# Mutating a nanobody against a bacterial DUF3291 protein

The surface this nanobody covers on its target, a bacterial DUF3291 domain-containing protein, spans several strands, a loop and the start of a helix. It mixes hydrophobic side chains with charged ones and exposed backbone.

Target sequence: MYVSVTGLKPKGFMGWIRFWVLTIPASRHAQNAEGVLLCAFTSRHHVQHTLTVWQSKDHMLAYRSSPNHVRAMQHFSKIGSGKVYGYETNAMPDWDEALAAWDQHGQEH

Starting nanobody: QLQLVESGGGLVQAGGSMRLSCAASRNIKNYLMGWHRQAPGKQRELVAKIYLTYTYYADSVKGRFTISRDNTKNTVYLQMNSLKVEDTAVYYCAADDMRYGTKYWGQGTQVTVSS

This is the structural model for those sequences.
Amino acid sequence: MYVSVTGLKPKGFMGWIRFWVLTIPASRHAQNAEGVLLCAFTSRHHVQHTLTVWQSKDHMLAYRSSPNHVRAMQHFSKIGSGKVYGYETNAMPDWDEALAAWDQHGQEH
Amino acid sequence: QLQLVESGGGLVQAGGSMRLSCAASRNIKNYLMGWHRQAPGKQRELVAKIYLTYTYYADSVKGRFTISRDNTKNTVYLQMNSLKVEDTAVYYCAADDMRYGTKYWGQGTQVTVSS
């Protein structure tokens, strides 16, 4: 299994509103992607986190390269700063595990 | 909102078997369910977890313990075989609502393994 964890801190009040307007349709798109096992999100310390778990890294990479995902990322980059981390696992993560890995190893975008 | 009640604990001889049950107050299909344990003077540790068909076991219990679930009864089980004195602990059921990031705990059930 492959885990992808993101965190985005939206810019100001309008950034927060725009984050949710963009996130609802994007989450539905991820939930229908081939090979997705889990698509979830939470908010921690004003950072908006997305957790996706995939059957393989290749499934995650195919999703990330899709035209719809690339287009969505262009919009998200305008509303805040973010960090992403991906890793292989043999167990379904909980939020504490995923966010610990994201906090320690995440790469800026 | 979600309530978890553990049962099935007690005293057992080393080498014996025991089955723990965790009854949930709601449907658990979309929850990551797990068993944790805390021995006297130690920190709580993960024993096993299950999400859909995906299972995980701590190295100390692999091949001896089996986690399973019955979604029609909203119940999670831990079958413990070849029990050792080191397995003595309070066993807690946990549920993670992965959609919303909420974690629920049961009150725990004592398992004591005597030599």

All structures and mutation effects here come from computer prediction, not measurement. Residues are numbered sequentially along each chain, without an antibody scheme. Every mutation is in the binder, within its recognition loops (CDR1 to CDR3), and each round is built on and compared with the best design so far.

## Round 1: R99Y

Arg99 in CDR3 only grazes target Ala40 and Phe41. What does a tyrosine do here?

Predicted binding is essentially unchanged, and the starting design stays. Tyr99 grazes the same pair, so this side chain probably contributes little directly.

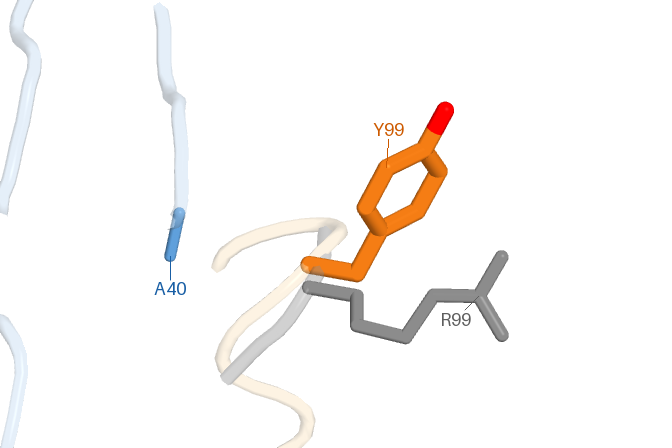
R99Y near target Ala40, with the old side chain gray, the new one orange and target residues blue. Here and below, any dashes link polar atoms that lie close in one sampled model; a bond that most other predictions lack is treated as absent in the text.

## Round 2: L32A/D96H/G101F

Leu32 in CDR1 rests on target Met92. In CDR3, Asp96 sits near the like-charged target Asp94, and Gly101 brushes target Thr42 and Trp95. How does changing all three fare?

The variant ranks lower and is dropped. It has no reliable placement on the target. Lost leucine packing or crowding by phenylalanine could be responsible, but the three mutations cannot be separated.

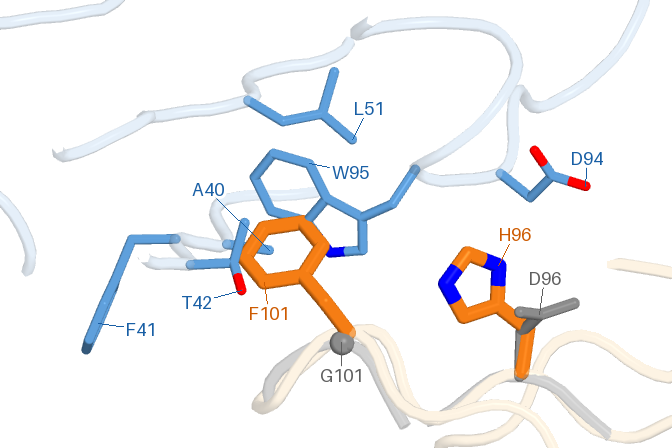
G101F and D96H laid onto the earlier pose, near target Thr42, Asp94 and Trp95.

## Round 3: G101S

Binder Gly101 has no side chain and lies just within reach of target Thr42 and Trp95. Does serine make a difference?

Predicted binding is improved, and G101S is carried forward. Ser101 touches the same residues just as lightly, so contacts do not explain the gain. Serine may steady CDR3, being less flexible than glycine.

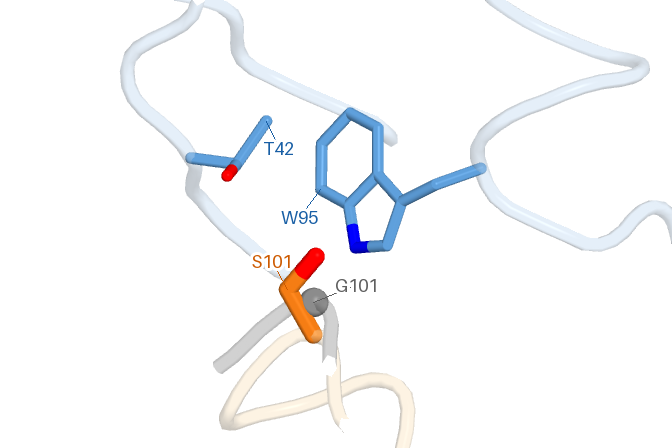
G101S beside target Thr42 and Trp95.

## Round 4: Y56I

Tyr56 in CDR2 lies against Ala91 in the target's loop. What follows when isoleucine replaces the ring?

Predicted affinity is much lower, and tyrosine stays. The variant's position is uncertain. A flat ring may cover this stretch of loop in a way a shorter, branched side chain cannot.

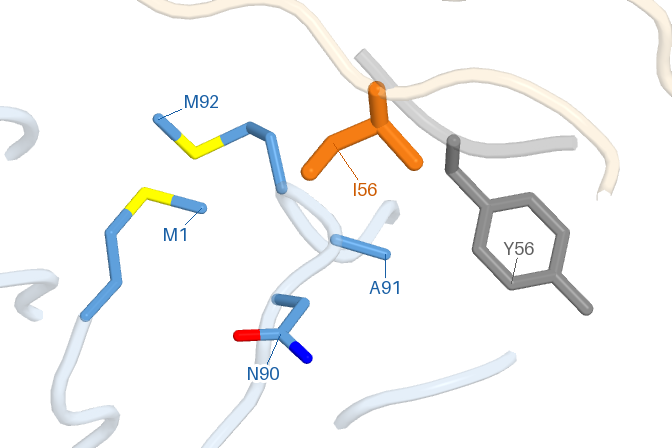
Y56I with target Met1, Asn90, Ala91 and Met92.

## Round 5: L32H/D96N

Binder Leu32 now contacts target Met92 and Asp94, while binder Asp96 remains near that same acid. How do a polar ring and a neutral amide compare?

They come out far behind in the prediction, without a dependable binding geometry. Any relief of charge repulsion seems outweighed, perhaps because histidine suits a methionine surface poorly or because Asp96 helps shape CDR3.

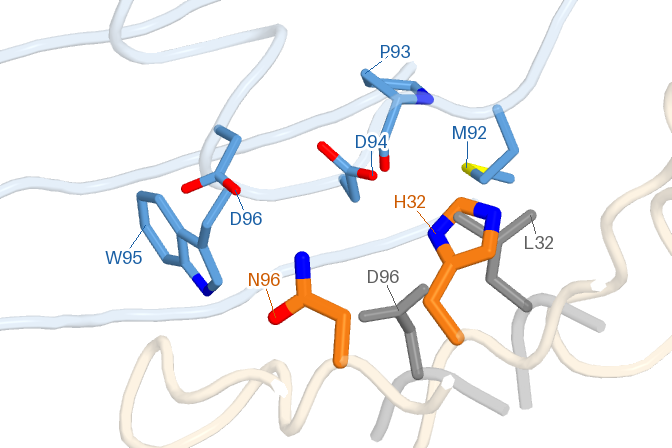
L32H/D96N near target Met92, Pro93, Asp94 and Trp95.

## Round 6: Y51V

Tyr51 in CDR2 leans on target Met92 and hydrogen-bonds to the backbone of target Leu37. What is the effect of valine?

The design ranks far lower and cannot be placed with confidence. Valine is hydrophobic but short and has no hydroxyl, so it probably reproduces neither interaction.

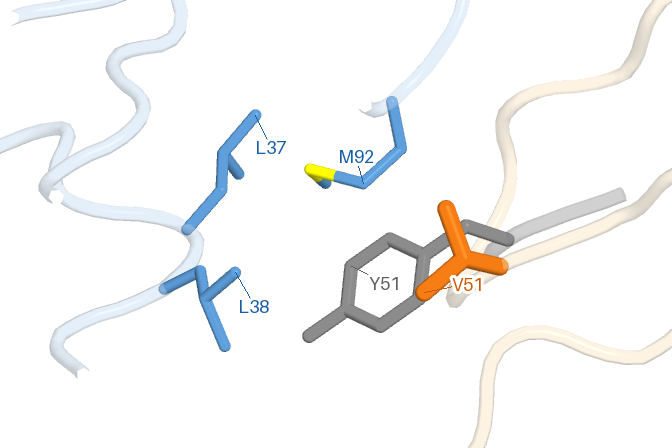
Y51V with target Leu37, Leu38 and Met92.

## Round 7: K49I/Y54W/S101G

In CDR2, Lys49 hydrogen-bonds to the backbone of target Met92 and forms a salt bridge with target Glu97, while Tyr54 covers target Met1 and Leu37. Binder Ser101 skims target Thr42 and Trp95. Where does this triple mutant rank?

It ranks far lower, and its contacts are uncertain. Isoleucine cannot make lysine's polar bonds, a plausible cause, though the variant also enlarges residue 54 and undoes G101S.

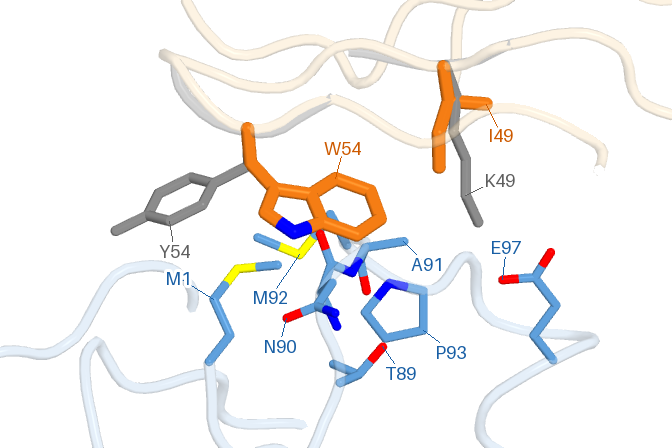
Y54W and K49I laid onto the earlier pose, near target Met1, Met92 and Glu97.

## Round 8: L32I/M98K/S101W

Met98 in CDR3 nestles against target Leu38, Asp94 and Trp95, with a backbone hydrogen bond to the last. Binder Leu32 meets target Met92 and Asp94, and binder Ser101 lightly touches target Thr42 and Trp95. What happens when all three change?

Predicted binding is sharply reduced, and no trustworthy pose emerges. Putting lysine's charge among hydrophobic residues is likely costly, although isoleucine's branching or tryptophan's bulk may contribute.

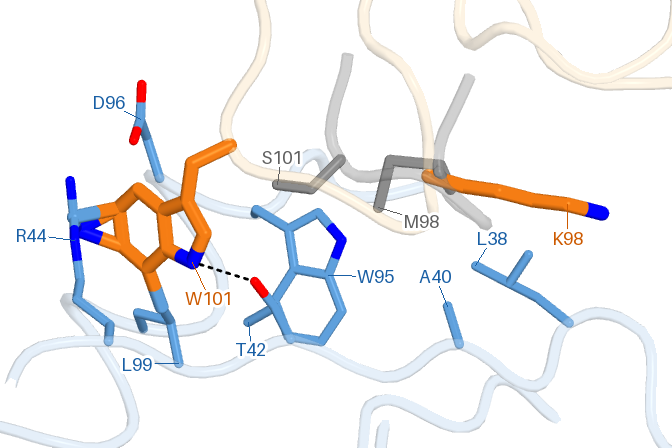
M98K and S101W near target Leu38, Thr42, Arg44 and Trp95.

## Round 9: Y51T/D96N

Binder Tyr51 reaches target Met92 and the Leu37 backbone, and binder Asp96 neighbors target Asp94. How do threonine and asparagine perform?

Predicted affinity is far lower, with the binder's placement unresolved. Threonine's hydroxyl probably sits too near the main chain to stand in for tyrosine's. That fits Y51V, though D96N may add its own cost.

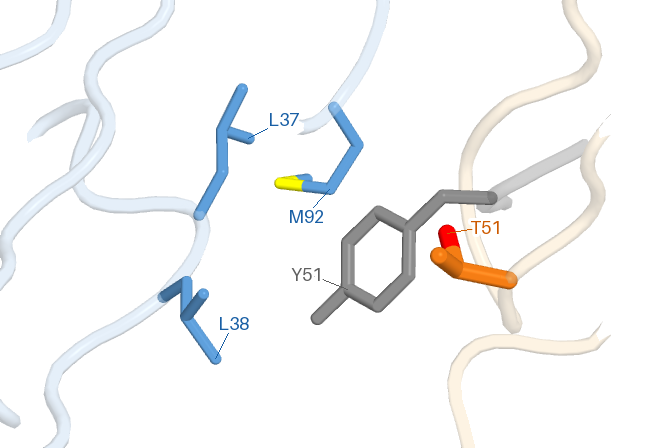
Y51T with target Leu37, Leu38 and Met92.

## Round 10: L32W

Binder Leu32 sits against target Met92 and Asp94. What does a larger hydrophobic side chain do?

Tryptophan comes out far behind in the prediction, leaving no reliable contacts to inspect. This single mutation shows that position 32 is sensitive, probably because there is little room beside the target's loop.

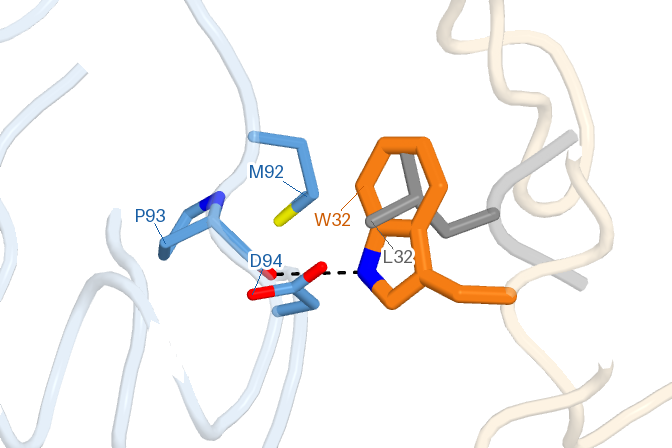
L32W beside target Met92, Pro93 and Asp94.

## Round 11: K49I

Binder Lys49 links the target's Met92 backbone and Glu97 side chain. How does isoleucine fare on its own?

Predicted binding is greatly reduced, and the pose becomes uncertain. Losing the hydrogen bond and salt bridge is the likely reason. K49I alone could therefore account for round 7, leaving the effect of Y54W unknown.

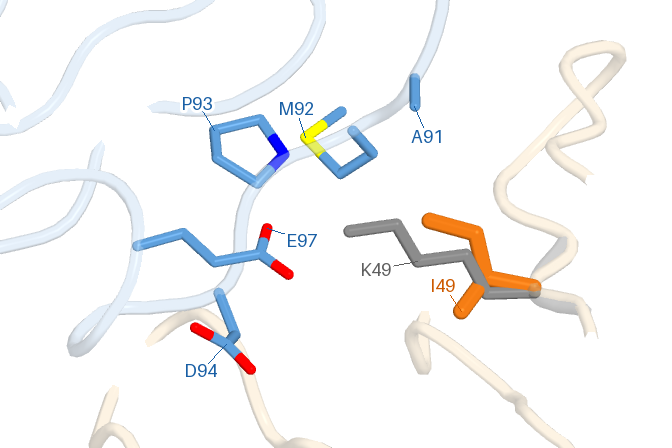
K49I laid onto the earlier pose, near target Met92, Asp94 and Glu97.

## Round 12: Y51I/Y54K/R99H

Binder Tyr51 and Tyr54 together engage target Met1, Leu37 and Met92, while binder Arg99 grazes target Ala40 and Phe41. What comes of replacing them?

The variant ranks much lower and has no convincing placement. Shortening residue 51 again is a likely cause, and lysine may suit the hydrophobic patch poorly, but neither mutation is isolated.

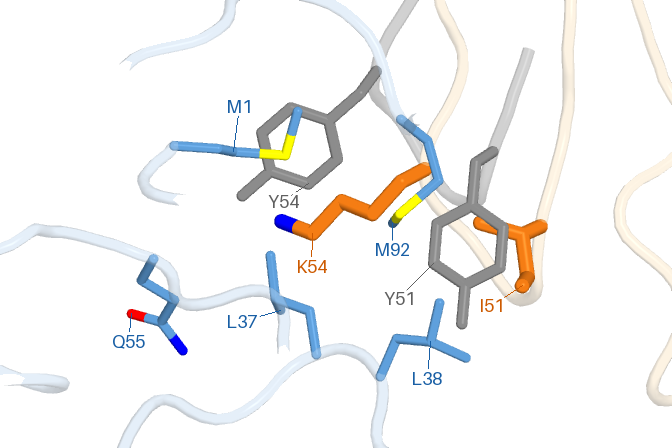
Y51I and Y54K near target Met1, Leu37, Leu38 and Met92.

## Round 13: Y54I/M98Y

Binder Tyr54 covers target Met1 and Leu37, and binder Met98 lies against target Leu38, Asp94 and Trp95. What if one position loses a ring and the other gains one?

Predicted affinity is higher, and both mutations are carried forward. Ile54 keeps its predecessor's partners and adds target Met92. Tyr98 contacts target Leu38, Leu51, Met92 and Pro93, retains the backbone bond to Trp95 and adds a hydrogen bond to the Pro93 backbone.

Binder Tyr51 loses its bond to target Leu37, suggesting that its packing matters more. Fuller hydrophobic contact and the new bond probably explain the gain, though neither mutation can be credited alone.

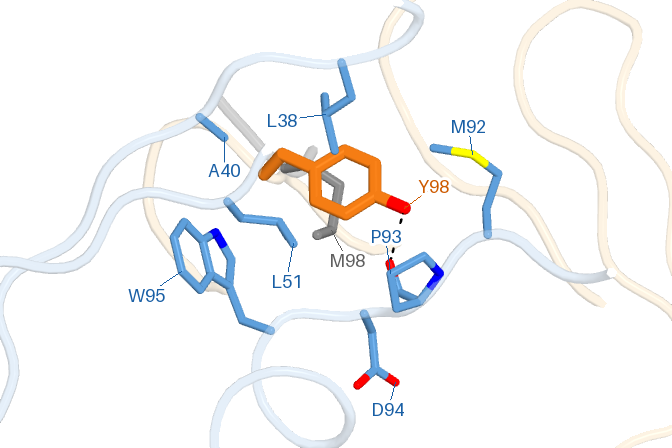
M98Y among target Leu38, Leu51, Met92, Pro93 and Trp95.

## Round 14: K49L/Y98V/S101V

Binder Lys49 still bonds to target Met92 and Glu97, and binder Tyr98 reaches target Leu38, Leu51 and Pro93. Binder Ser101 now rests on target Thr42 and Trp95 and hydrogen-bonds to target Arg44. How do three aliphatic replacements compare?

They rank far lower, with no dependable pose. None can form side-chain hydrogen bonds, and valine lacks tyrosine's reach, so several losses probably combine. The result agrees with K49I.

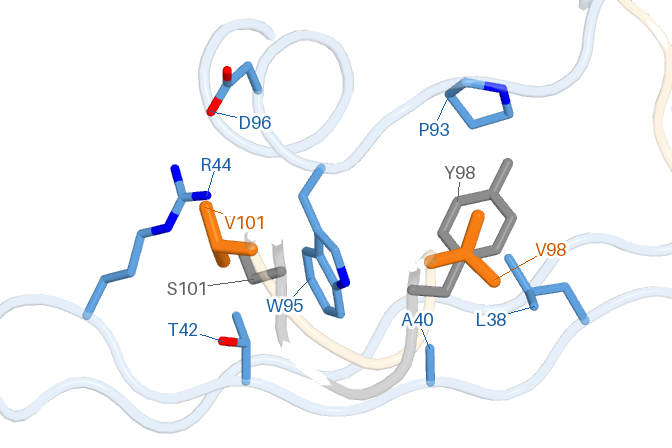
Y98V and S101V laid onto the earlier pose, near target Leu38, Arg44, Pro93 and Trp95.

## Round 15: Y31L/L52Y/R99E

Tyr31 in CDR1 and Leu52 in CDR2 make no consistent target contact, and binder Arg99 only brushes target Phe41. Does changing them matter?

The variant comes out ahead in the prediction, and all three mutations are kept. Leu31 and Tyr52 still lack steady contacts, and Glu99 merely brushes target Phe41. Contacts do not explain the gain; loop shape or overall charge might.

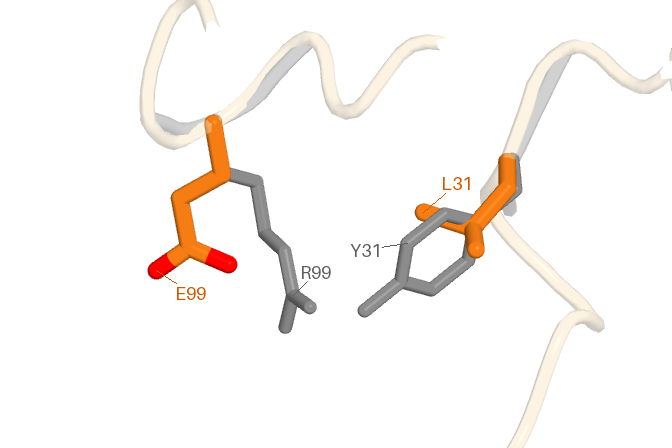
R99E and Y31L, with no target residue close enough to be drawn.

## Round 16: L32Y/Y98M

Binder Leu32 meets target Met92 and Asp94, while binder Tyr98 sits among target Leu38, Leu51 and Pro93. What follows from tyrosine at 32 and a return to methionine at 98?

Predicted affinity is much lower, and the binding geometry is unclear. Methionine served in earlier designs, so crowding at 32 is a reasonable suspect, as with L32W. Giving up the Tyr98 contacts may also hurt.

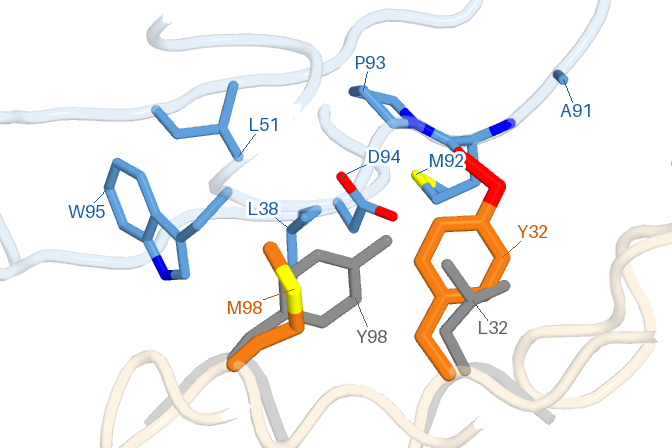
Y98M and L32Y near target Leu38, Leu51, Met92 and Pro93.

## Round 17: I54Y/D96Y/Y98F

Binder Ile54 touches target Met1, Leu37 and Met92, binder Asp96 now presses against target Asp94, and binder Tyr98 bonds to the target's Pro93 backbone. How does this aromatic trio fare?

Predicted binding is strongly reduced, and the new contacts cannot be trusted. Phenylalanine lacks the hydroxyl for that bond, and Tyr96 may crowd the target's loop. Their shares, and that of I54Y, remain unknown.

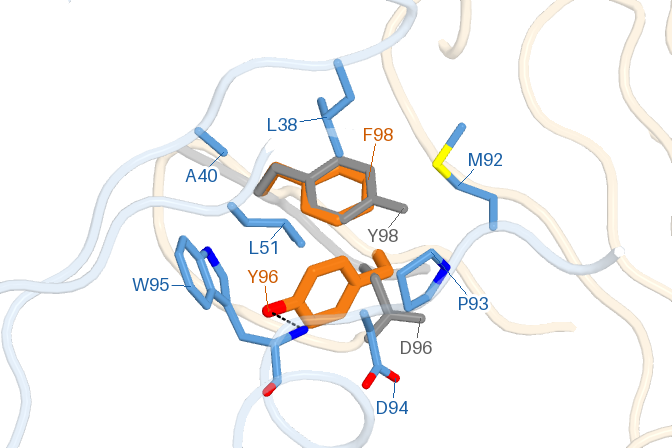
Y98F and D96Y near target Leu38, Leu51, Pro93 and Asp94.

## Round 18: I54Y/D96E/Y98P

Binder Ile54 and Asp96 start from those same contacts, and binder Tyr98 also bonds through its own backbone to target Trp95. What do tyrosine, glutamate and proline do here?

The design ranks far lower, without a reliable placement. Proline lacks a backbone amide hydrogen and restricts loop shape, so it may disrupt that bond as well as the packing. The other mutations could contribute.

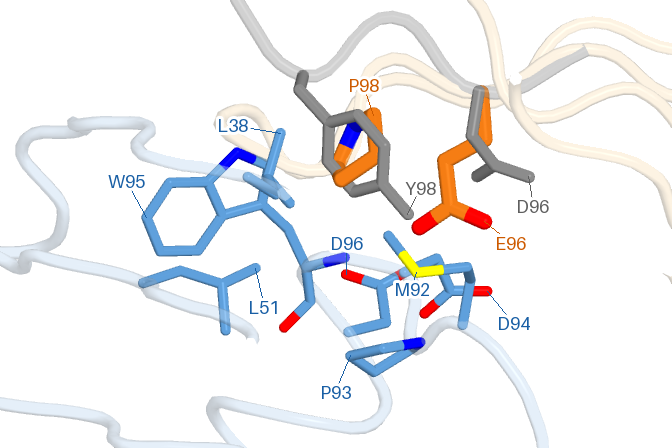
Y98P and D96E laid onto the earlier pose, near target Leu38, Pro93, Asp94 and Trp95.

## The design with Y31L/L52Y/Y54I/M98Y/R99E/G101S

The overall best design comes from round 15. It ranks far higher than the start, and its predicted interface is moderately confident.

Final sequence: QLQLVESGGGLVQAGGSMRLSCAASRNIKNLLMGWHRQAPGKQRELVAKIYYTITYYADSVKGRFTISRDNTKNTVYLQMNSLKVEDTAVYYCAADDYEYSTKYWGQGTQVTVSS

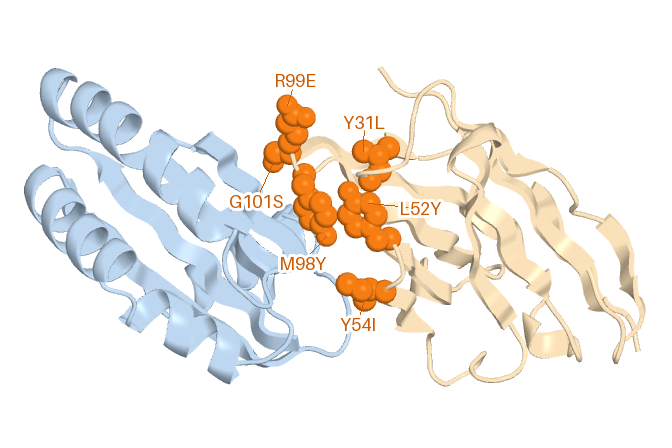
The whole final complex, with the target pale blue, the binder pale orange and side chains that differ from the start as orange spheres.

## What this target wants from a binder

The predictions favor well-fitted hydrophobic packing around target Met92 and its loop. On the binder, that means leucine at 32 and tyrosines at 51 and 56. Ile54 and Tyr98 are favored as a pair, the first covering target Met1, Leu37 and Met92, the second reaching target Leu38, Leu51 and Pro93.

They also favor precise polar partners. Binder Lys49 engages target Glu97 and the Met92 backbone, binder Tyr98 bonds to target Pro93 and Trp95, and the small binder Ser101 bonds to target Arg44. Binder Lys103 forms a salt bridge with target Asp94 but is never varied. The binder's Leu31, Tyr52 and Glu99 are favored as a group, for unclear reasons.

The predictions argue against a bulky ring at 32, shorter aliphatic residues at 51 or 56, and a hydrophobic replacement for Lys49. Every variant that alters binder Asp96 also ranks lower, always alongside other mutations, so its closeness to a target acid is not sufficient reason to replace it.